The target is glycinamide ribonucleotide synthetase from Candidatus Portnoybacteria, possibly a single domain of it.

Target sequence: MALEGKLDIAQIEWDERPALSVVMASDGYPGSYIKGFPISGINDAEKIGAFIFHAGTKKDEKGNTITDGGRVLGITALGNYLKEAREIAYTAVKKISWKGCFHRTDIGLEE

Starting nanobody (VHH), numbered sequentially along the chain: EVQLVESGGGVVQPGGSLRLSCVASRIISSYSILAWYRQTPGNQRDWLATIGSSRSTFYADSVKGRFTVSRDNAKNTVYLQMNSLRPEDTALYYCRDFNGDYWGQGTLVTVSS

This is the structural model for those sequences.
């Protein structure tokens, strides 16, 4: 029967799809760096299907999201294949910017 | 250097259905991430749906369950199937390629009696 070999199929079936995570950091981290740069593109990045995890961010007095740490954002994407997860994550990363934004750029073969 | 052309817009009664098409001028890479947006006069473009290169899909809450995005890579085409249309769905509908940040010119959908 379909229930054998499955652990509560409807209740505990975790998402087993490949995932990729990219950290976006302040220029100079882990050394000296400047805080307070306005971040753009978070809404675009979220709408591509990536999960945006805030680490070193805060709101300024106008409600804008600004940098407030060395590690600023974590971008995680899932896909049907690792390639898709990678493409979603890095496309989301490309929508996000602030002055001095840094991230690893291992986007595949040939780099 | 991808040109996107939307089509399939028109006038439809409330409760009706339309299928929009977005054709790219070049073969879309298997890595292309495509989305649909809409815009009413005087407002920013609202995101509706995204389809990944391996057909993972994501929807805005306002259209979830009514709209379905799909793709046919052999035809360089992305579709938006719109069901149970409402007057508030009246808008200019745009296709977007996230990889190169390209937009189409839009196709008009009018939902009225």
């Amino acid at each position: 029967m379909a229930l054998e070999g499955k652990l509560d199929i409807a209740q505990i079936e975790w998402d087993e799809r490949p995932a990729l995570s990219v950290v976006m950091a302040s220029d100079g981290y882990p050394g000296s760096y400047i805080k307070g740069f306005p971040i753009s593109g978070i809404n675009d990045a979220e709408k591509i299907g990536a999960f945006i995890f805030h680490a070193g961010t805060k709101k300024d007095e106008k409600g804008n999201t600004i940098t407030d740490g060395g590690r600023v954002l974590g971008i995680t994407a899932l896909g049907n294949y690792l390639k898709e997860a990678r493409e979603i994550a890095y496309t989301a990363v490309k929508k996000i910017s602030w002055k001095g934004c840094f991230h690893r750029t291992d986007i595949g073969l040939e780099e | 250097e991808v040109q996107l052309v939307e089509s399939g817009g028109g006038v439809v009664q409330p409760g009706g259905s339309l299928r929009l098409s977005c054709v790219a001028s070049r073969i879309i890479s298997s890595y292309s991430i495509l989305a649909w947006y809409r815009q009413t006069p005087g407002n920013q473009r609202d995101w509706l749906a995204t389809i990944g290169s391996s057909r993972s899909t994501f929807y805005a809450d306002s259209v979830k369950g009514r709209f379905t995005v799909s793709r046919d890579n052999a035809k360089n085409t992305v579709y938006l199937q719109m069901n149970s249309l409402r007057p508030e769905d009246t808008a200019l509908y745009y296709c977007r390629d996230f990889n190169g940040d390209y937009w189409g010119q839009g196709t008009l959908v009018t939902v009225s009696s």

All structures and changes in binding described here are computational predictions, and none has been confirmed by measurement.

Round 1 makes the edit N99K, and predicted affinity stands above that of the starting design. The CDR3 asparagine only grazes target T91, whereas lysine forms a salt bridge with E87 on the same helix. Its length and positive charge probably put a nearly idle position to use. This design becomes the template.

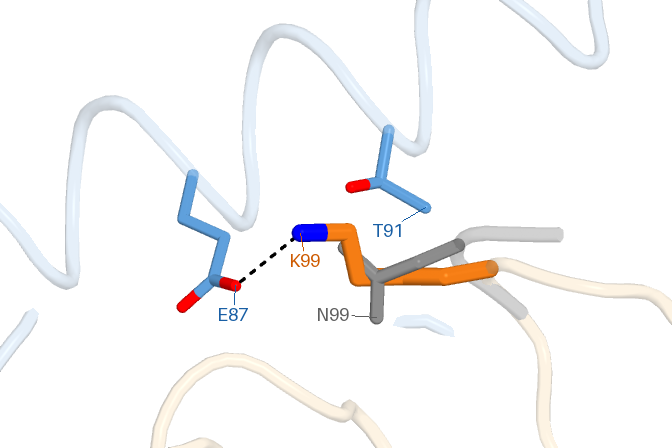
N99K beside target E87 and T91, with the old side chain in gray, the new one in orange and target residues in blue. These views use one predicted model apiece and draw its polar contacts as dashes; a bond that most other predictions lack is treated as absent in the text.

Where R96K is made, in round 2, predicted affinity falls steeply. The CDR3 arginine forms a salt bridge with target D44 while lying near the like-charged target K95. Lysine loses the bridge but stays near K95, suggesting that positive charge is not enough without arginine's reach and broad guanidinium group. R96 is kept.

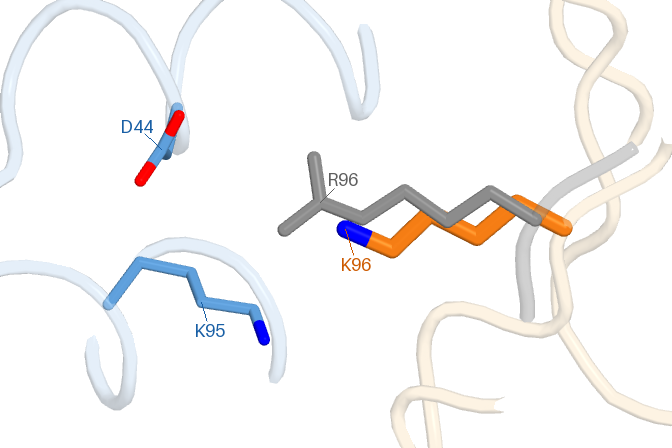
R96K with target D44 and K95.

In round 3, the predicted consequence of G52S for complex formation is a large loss. The CDR2 glycine makes only glancing contact with target E84, and the serine variant cannot be placed reliably on the target. The contacts do not explain why so small an addition costs so much. The template is unchanged.

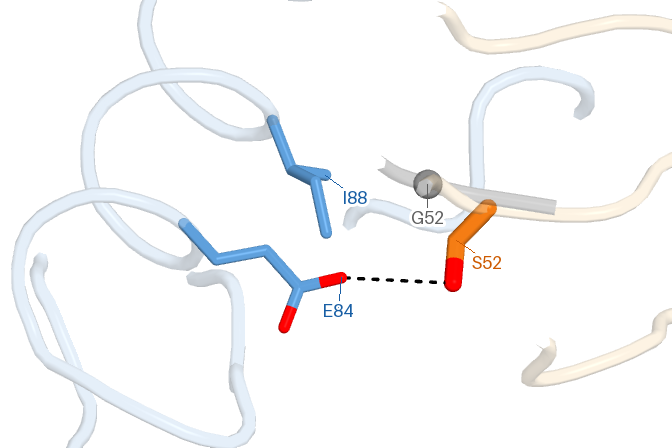
G52S with target E84 and I88.

Predicted affinity after S56R, in round 4, stands below that of the template. This CDR2 serine hydrogen-bonds to target E84 and to the backbone of target N80. Arginine gives up those bonds and lies near the positive target R17. Binder Y31 and S54 gain contacts, but I33, W47 and T50 lose some. In this pose, arginine appears to bring repulsion without compensation, and the edit is dropped.

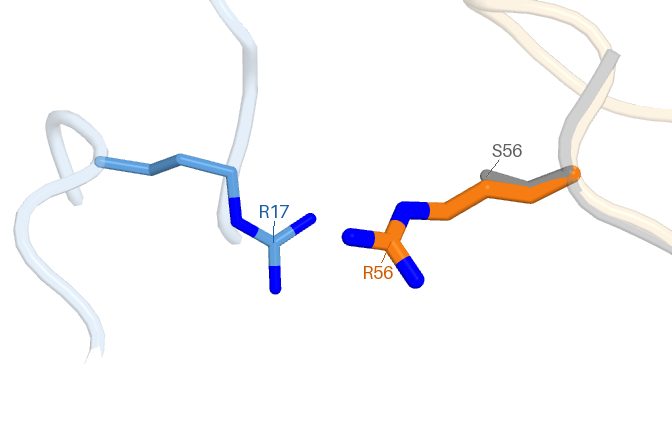
S56R with target R17, the old binder laid onto the new pose.

Where D101S is made, in round 5, computed affinity drops sharply. The CDR3 aspartate forms a salt bridge with target K95, and with serine there is no dependable model of the complex. A neutral hydroxyl is presumably a poor substitute for that charge pairing. D101 stays.

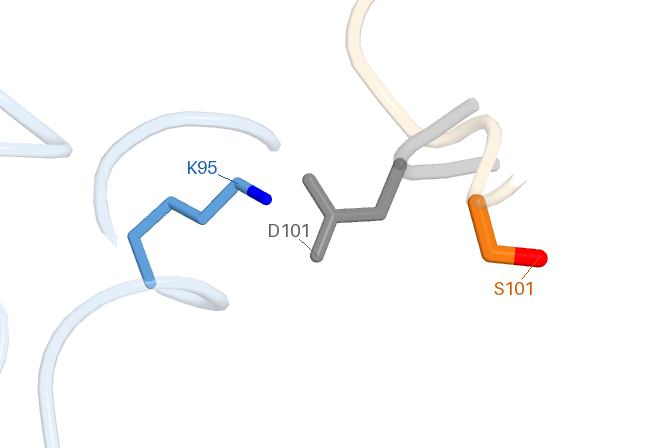
D101S with target K95.

Round 6 tests F98N, and the predicted result for binding is a large loss. The CDR3 phenylalanine rests against target K47 and I48 and makes a backbone hydrogen bond to target K95. The asparagine variant has no well-defined binding mode, probably because a small amide cannot cover the nonpolar surface that the ring does. F98 is retained.

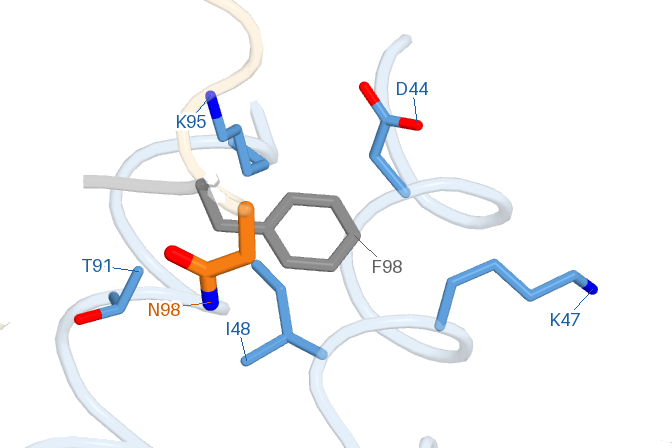
F98N with target D44, K47, I48, T91 and K95, the variant laid onto the earlier design's pose.

Predicted affinity after R96L, in round 7, stands far below that of the template. Leucine removes the charge near target K95 but cannot pair with target D44, and the complex becomes too uncertain to interpret. Together with R96K, this suggests that the salt bridge is worth more than the nearby repulsion costs. Arginine remains.

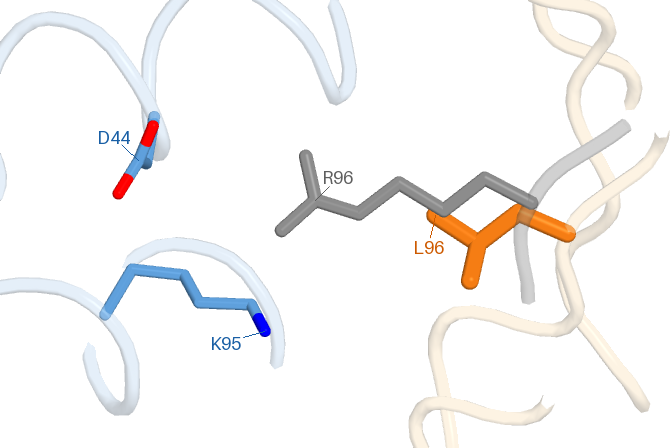
R96L with target D44 and K95.

Where G52K is made, in round 8, modelled affinity falls a long way. A long, charged side chain replaces the glycine beside target E84, but no trustworthy pose emerges. The nearby acid is evidently no guarantee of a useful pairing, and the contacts offer no further explanation. The edit is discarded.

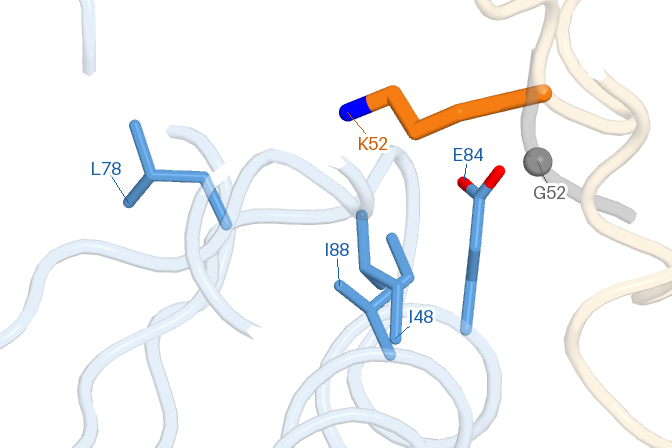
G52K with target I48, L78, E84 and I88.

In round 9, the predicted effect of I33L on complex formation is a large loss. This CDR1 isoleucine nestles among target I48, E87, I88 and T91, spanning two helices. Leucine is similar in size and hydrophobicity, yet its placement on the target is unresolved, so the fit may depend on where the side chain branches. I33 is kept.

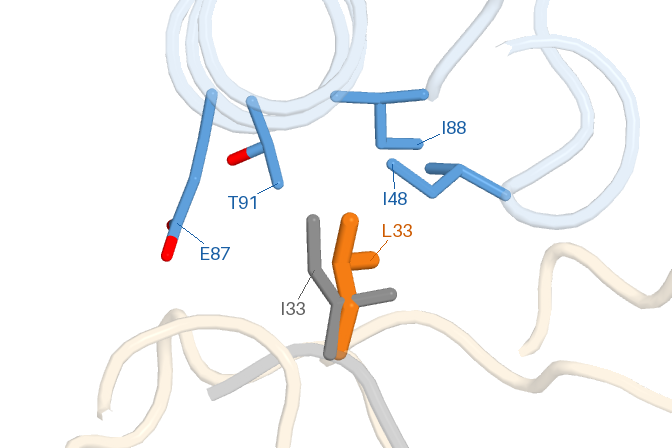
I33L with target I48, E87, I88 and T91.

Predicted affinity after S56N, in round 10, stands below that of the template. Asparagine loses serine's hydrogen bonds to target N80 and E84 and merely brushes target R17. Binder Y31, S53 and S54 gain contacts with E84, while I33, W47 and T50 give up the same contacts as in round 4. Since a neutral replacement also fares worse, the lost bonds may matter more here than repulsion. The template keeps its serine.

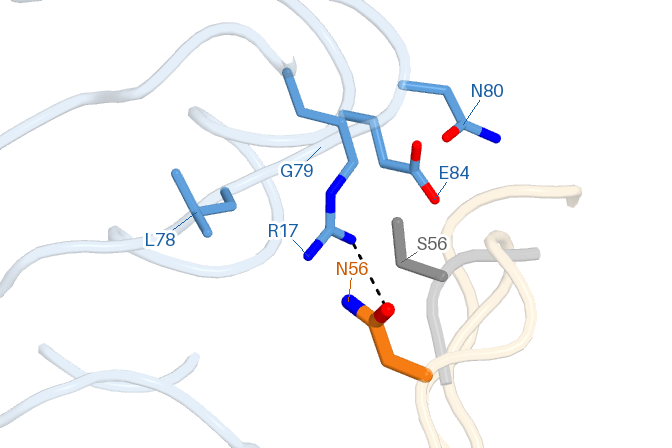
S56N with target R17, L78, G79, N80 and E84.

Where T50Q is made, in round 11, predicted affinity declines steeply. The CDR2 threonine hydrogen-bonds to the backbone of target K47 and lies against target I48. The glutamine variant cannot be positioned with confidence, perhaps because its polar group extends too far for this close approach. T50 stays.

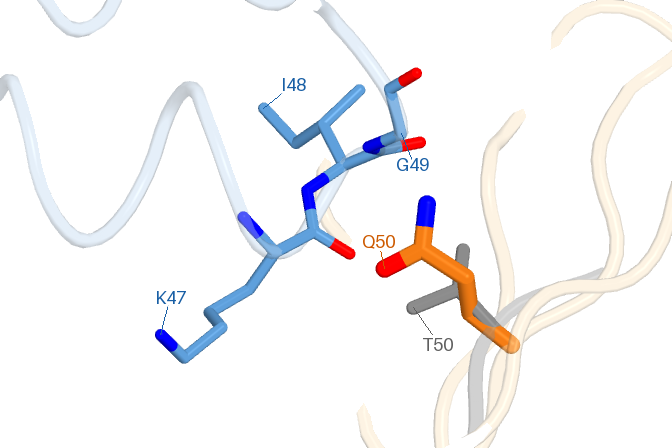
T50Q with target K47, I48 and G49, the variant laid onto the earlier design's pose.

Round 12 tests I33N, with a large loss as the computed consequence for binding. Isoleucine's packing against target I48, E87, I88 and T91 gives way to an uncertain complex. A polar amide is probably ill suited to this largely nonpolar patch, and with I33L the result points to a need for both hydrophobicity and shape. The template is unchanged.

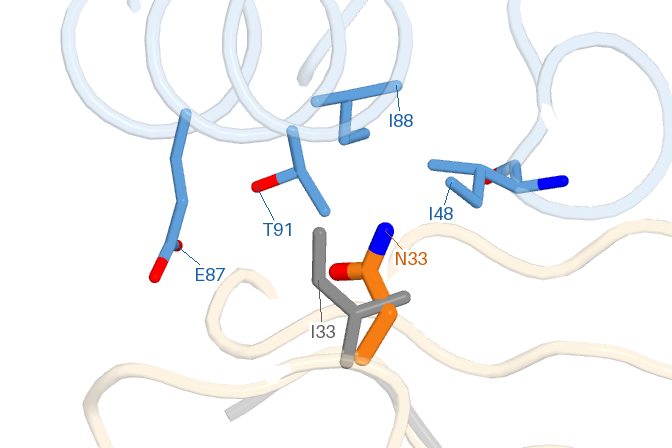
I33N with target I48, E87, I88 and T91, the variant laid onto the earlier design's pose.

Predicted affinity after G52Y, in round 13, stands above that of the template. Where glycine hardly reaches target E84, tyrosine packs against target I88 and hydrogen-bonds to the backbone of target I48. A ring tipped with a hydroxyl can do both, which may be what serine and lysine lack. The surrounding interface adjusts, with binder S32, S54 and F58 gaining contacts and W47, T50 and S53 losing some. Y52 joins K99 in the template.

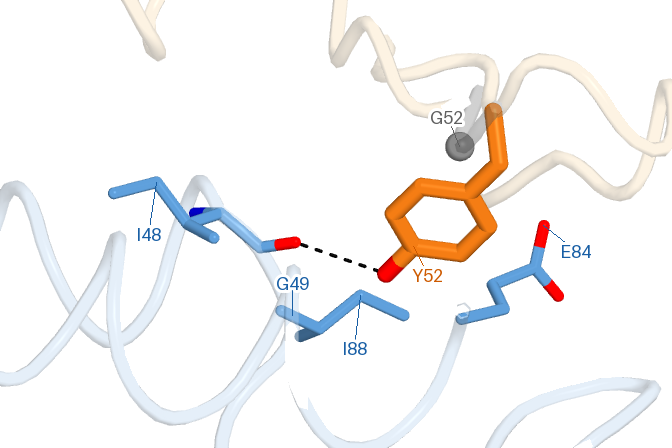
G52Y with target I48, G49, E84 and I88.

Where S56R is made on this template, in round 14, predicted affinity climbs. Serine here hydrogen-bonds to target N80. Arginine still lies near target R17, but now forms a salt bridge with target E84 and a hydrogen bond to the backbone of target L78. Binder K99 also packs against target E87, while binder S32 loses its backbone bond to that residue. The template differs from that of round 4 only by G52Y, so the tyrosine probably sets CDR2 where arginine can reach these partners. R56 is carried forward.

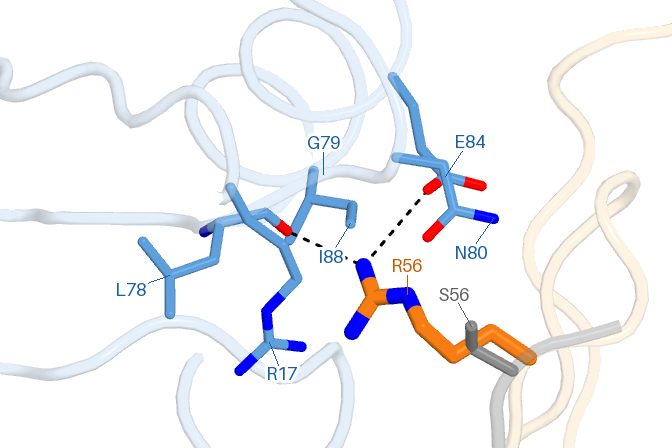
S56R with target R17, L78, G79, N80, E84 and I88.

In round 15, the predicted consequence of Y52N for complex formation is a large loss. Asparagine scarcely contacts target I88 and lacks the bond to the target I48 backbone. Binder R56 also loses its links to target L78 and E84, and I33 its packing on target E87, while S53 and F98 pick up contacts. This supports the inference that R56 depends on the tyrosine, which is retained.

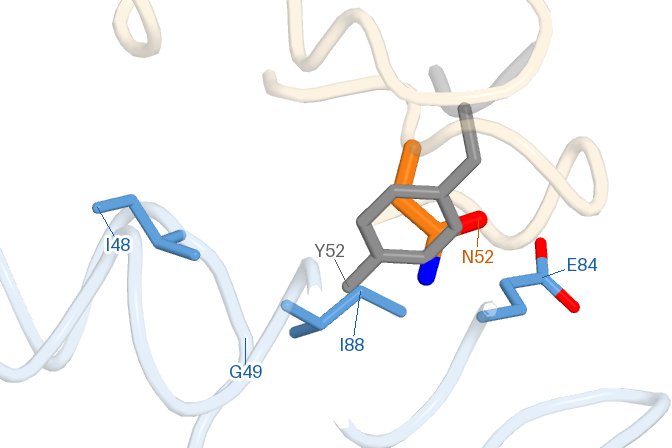
Y52N with target I48, G49, E84 and I88.

Predicted affinity after F58Q, in round 16, stands below that of the template. The CDR2 phenylalanine covers target K47, I48 and G49, where a helix runs into a loop. Glutamine exchanges this packing for a hydrogen bond to the K47 backbone, which apparently does not repay the lost surface. F58 stays.

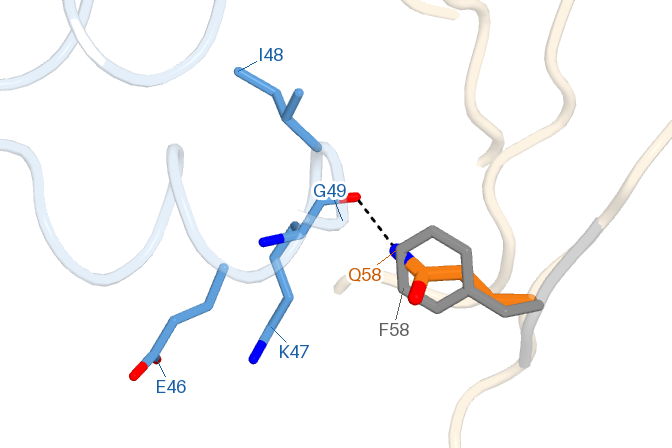
F58Q with target E46, K47, I48 and G49.

Where D101K is made, in round 17, computed affinity falls sharply. The edit replaces the salt-bridge partner of target K95 with a like charge, and no reliable complex is obtained. As with D101S, the likely cause is loss of the acid, here perhaps compounded by repulsion. The edit is dropped.

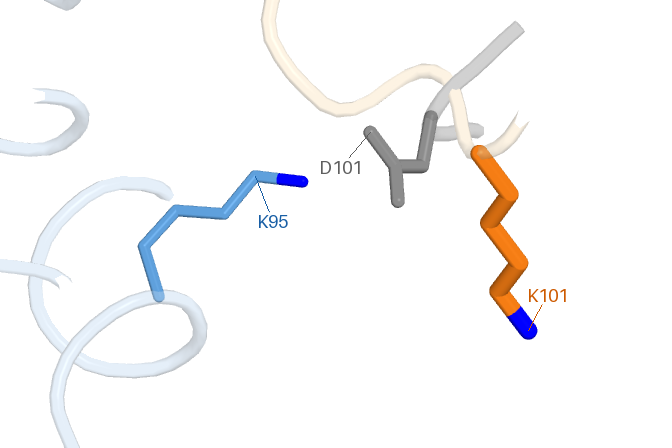
D101K with target K95, the variant laid onto the earlier design's pose.

The best design overall is the round 14 template, G52Y+S56R+N99K. It is predicted to bind far better than the starting nanobody, and its interface is modelled with moderate confidence.

Final sequence: EVQLVESGGGVVQPGGSLRLSCVASRIISSYSILAWYRQTPGNQRDWLATIYSSRRTFYADSVKGRFTVSRDNAKNTVYLQMNSLRPEDTALYYCRDFKGDYWGQGTLVTVSS

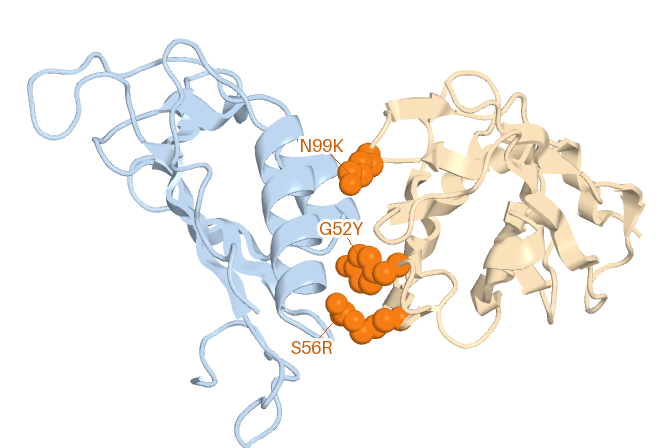
The whole final complex, with the target in pale blue, the binder in pale orange and side chains that differ from the start as orange spheres.

The predictions favor a binder that covers the nonpolar surface around target I48 and I88 and pairs with the charges bordering it. The packing calls for isoleucine at binder position 33, aromatic rings at 58 and 98, and tyrosine at 52, whose hydroxyl can also reach the target backbone. A compact threonine at 50 suits the backbone of target K47. Among the charges, the models prefer binder R96 opposite target D44, D101 opposite K95 and K99 opposite E87. Arginine at 56 is favored opposite target E84, but only with Y52 in place.

The predictions argue against replacing the packing residues with polar amides, lengthening T50, removing or reversing the charge of D101, and putting serine, lysine or asparagine at 52. Even the conservative edits I33L and R96K are strongly disfavored. A nearby like charge, as at binder 56 and 96, appears tolerable when the same side chain also makes a salt bridge.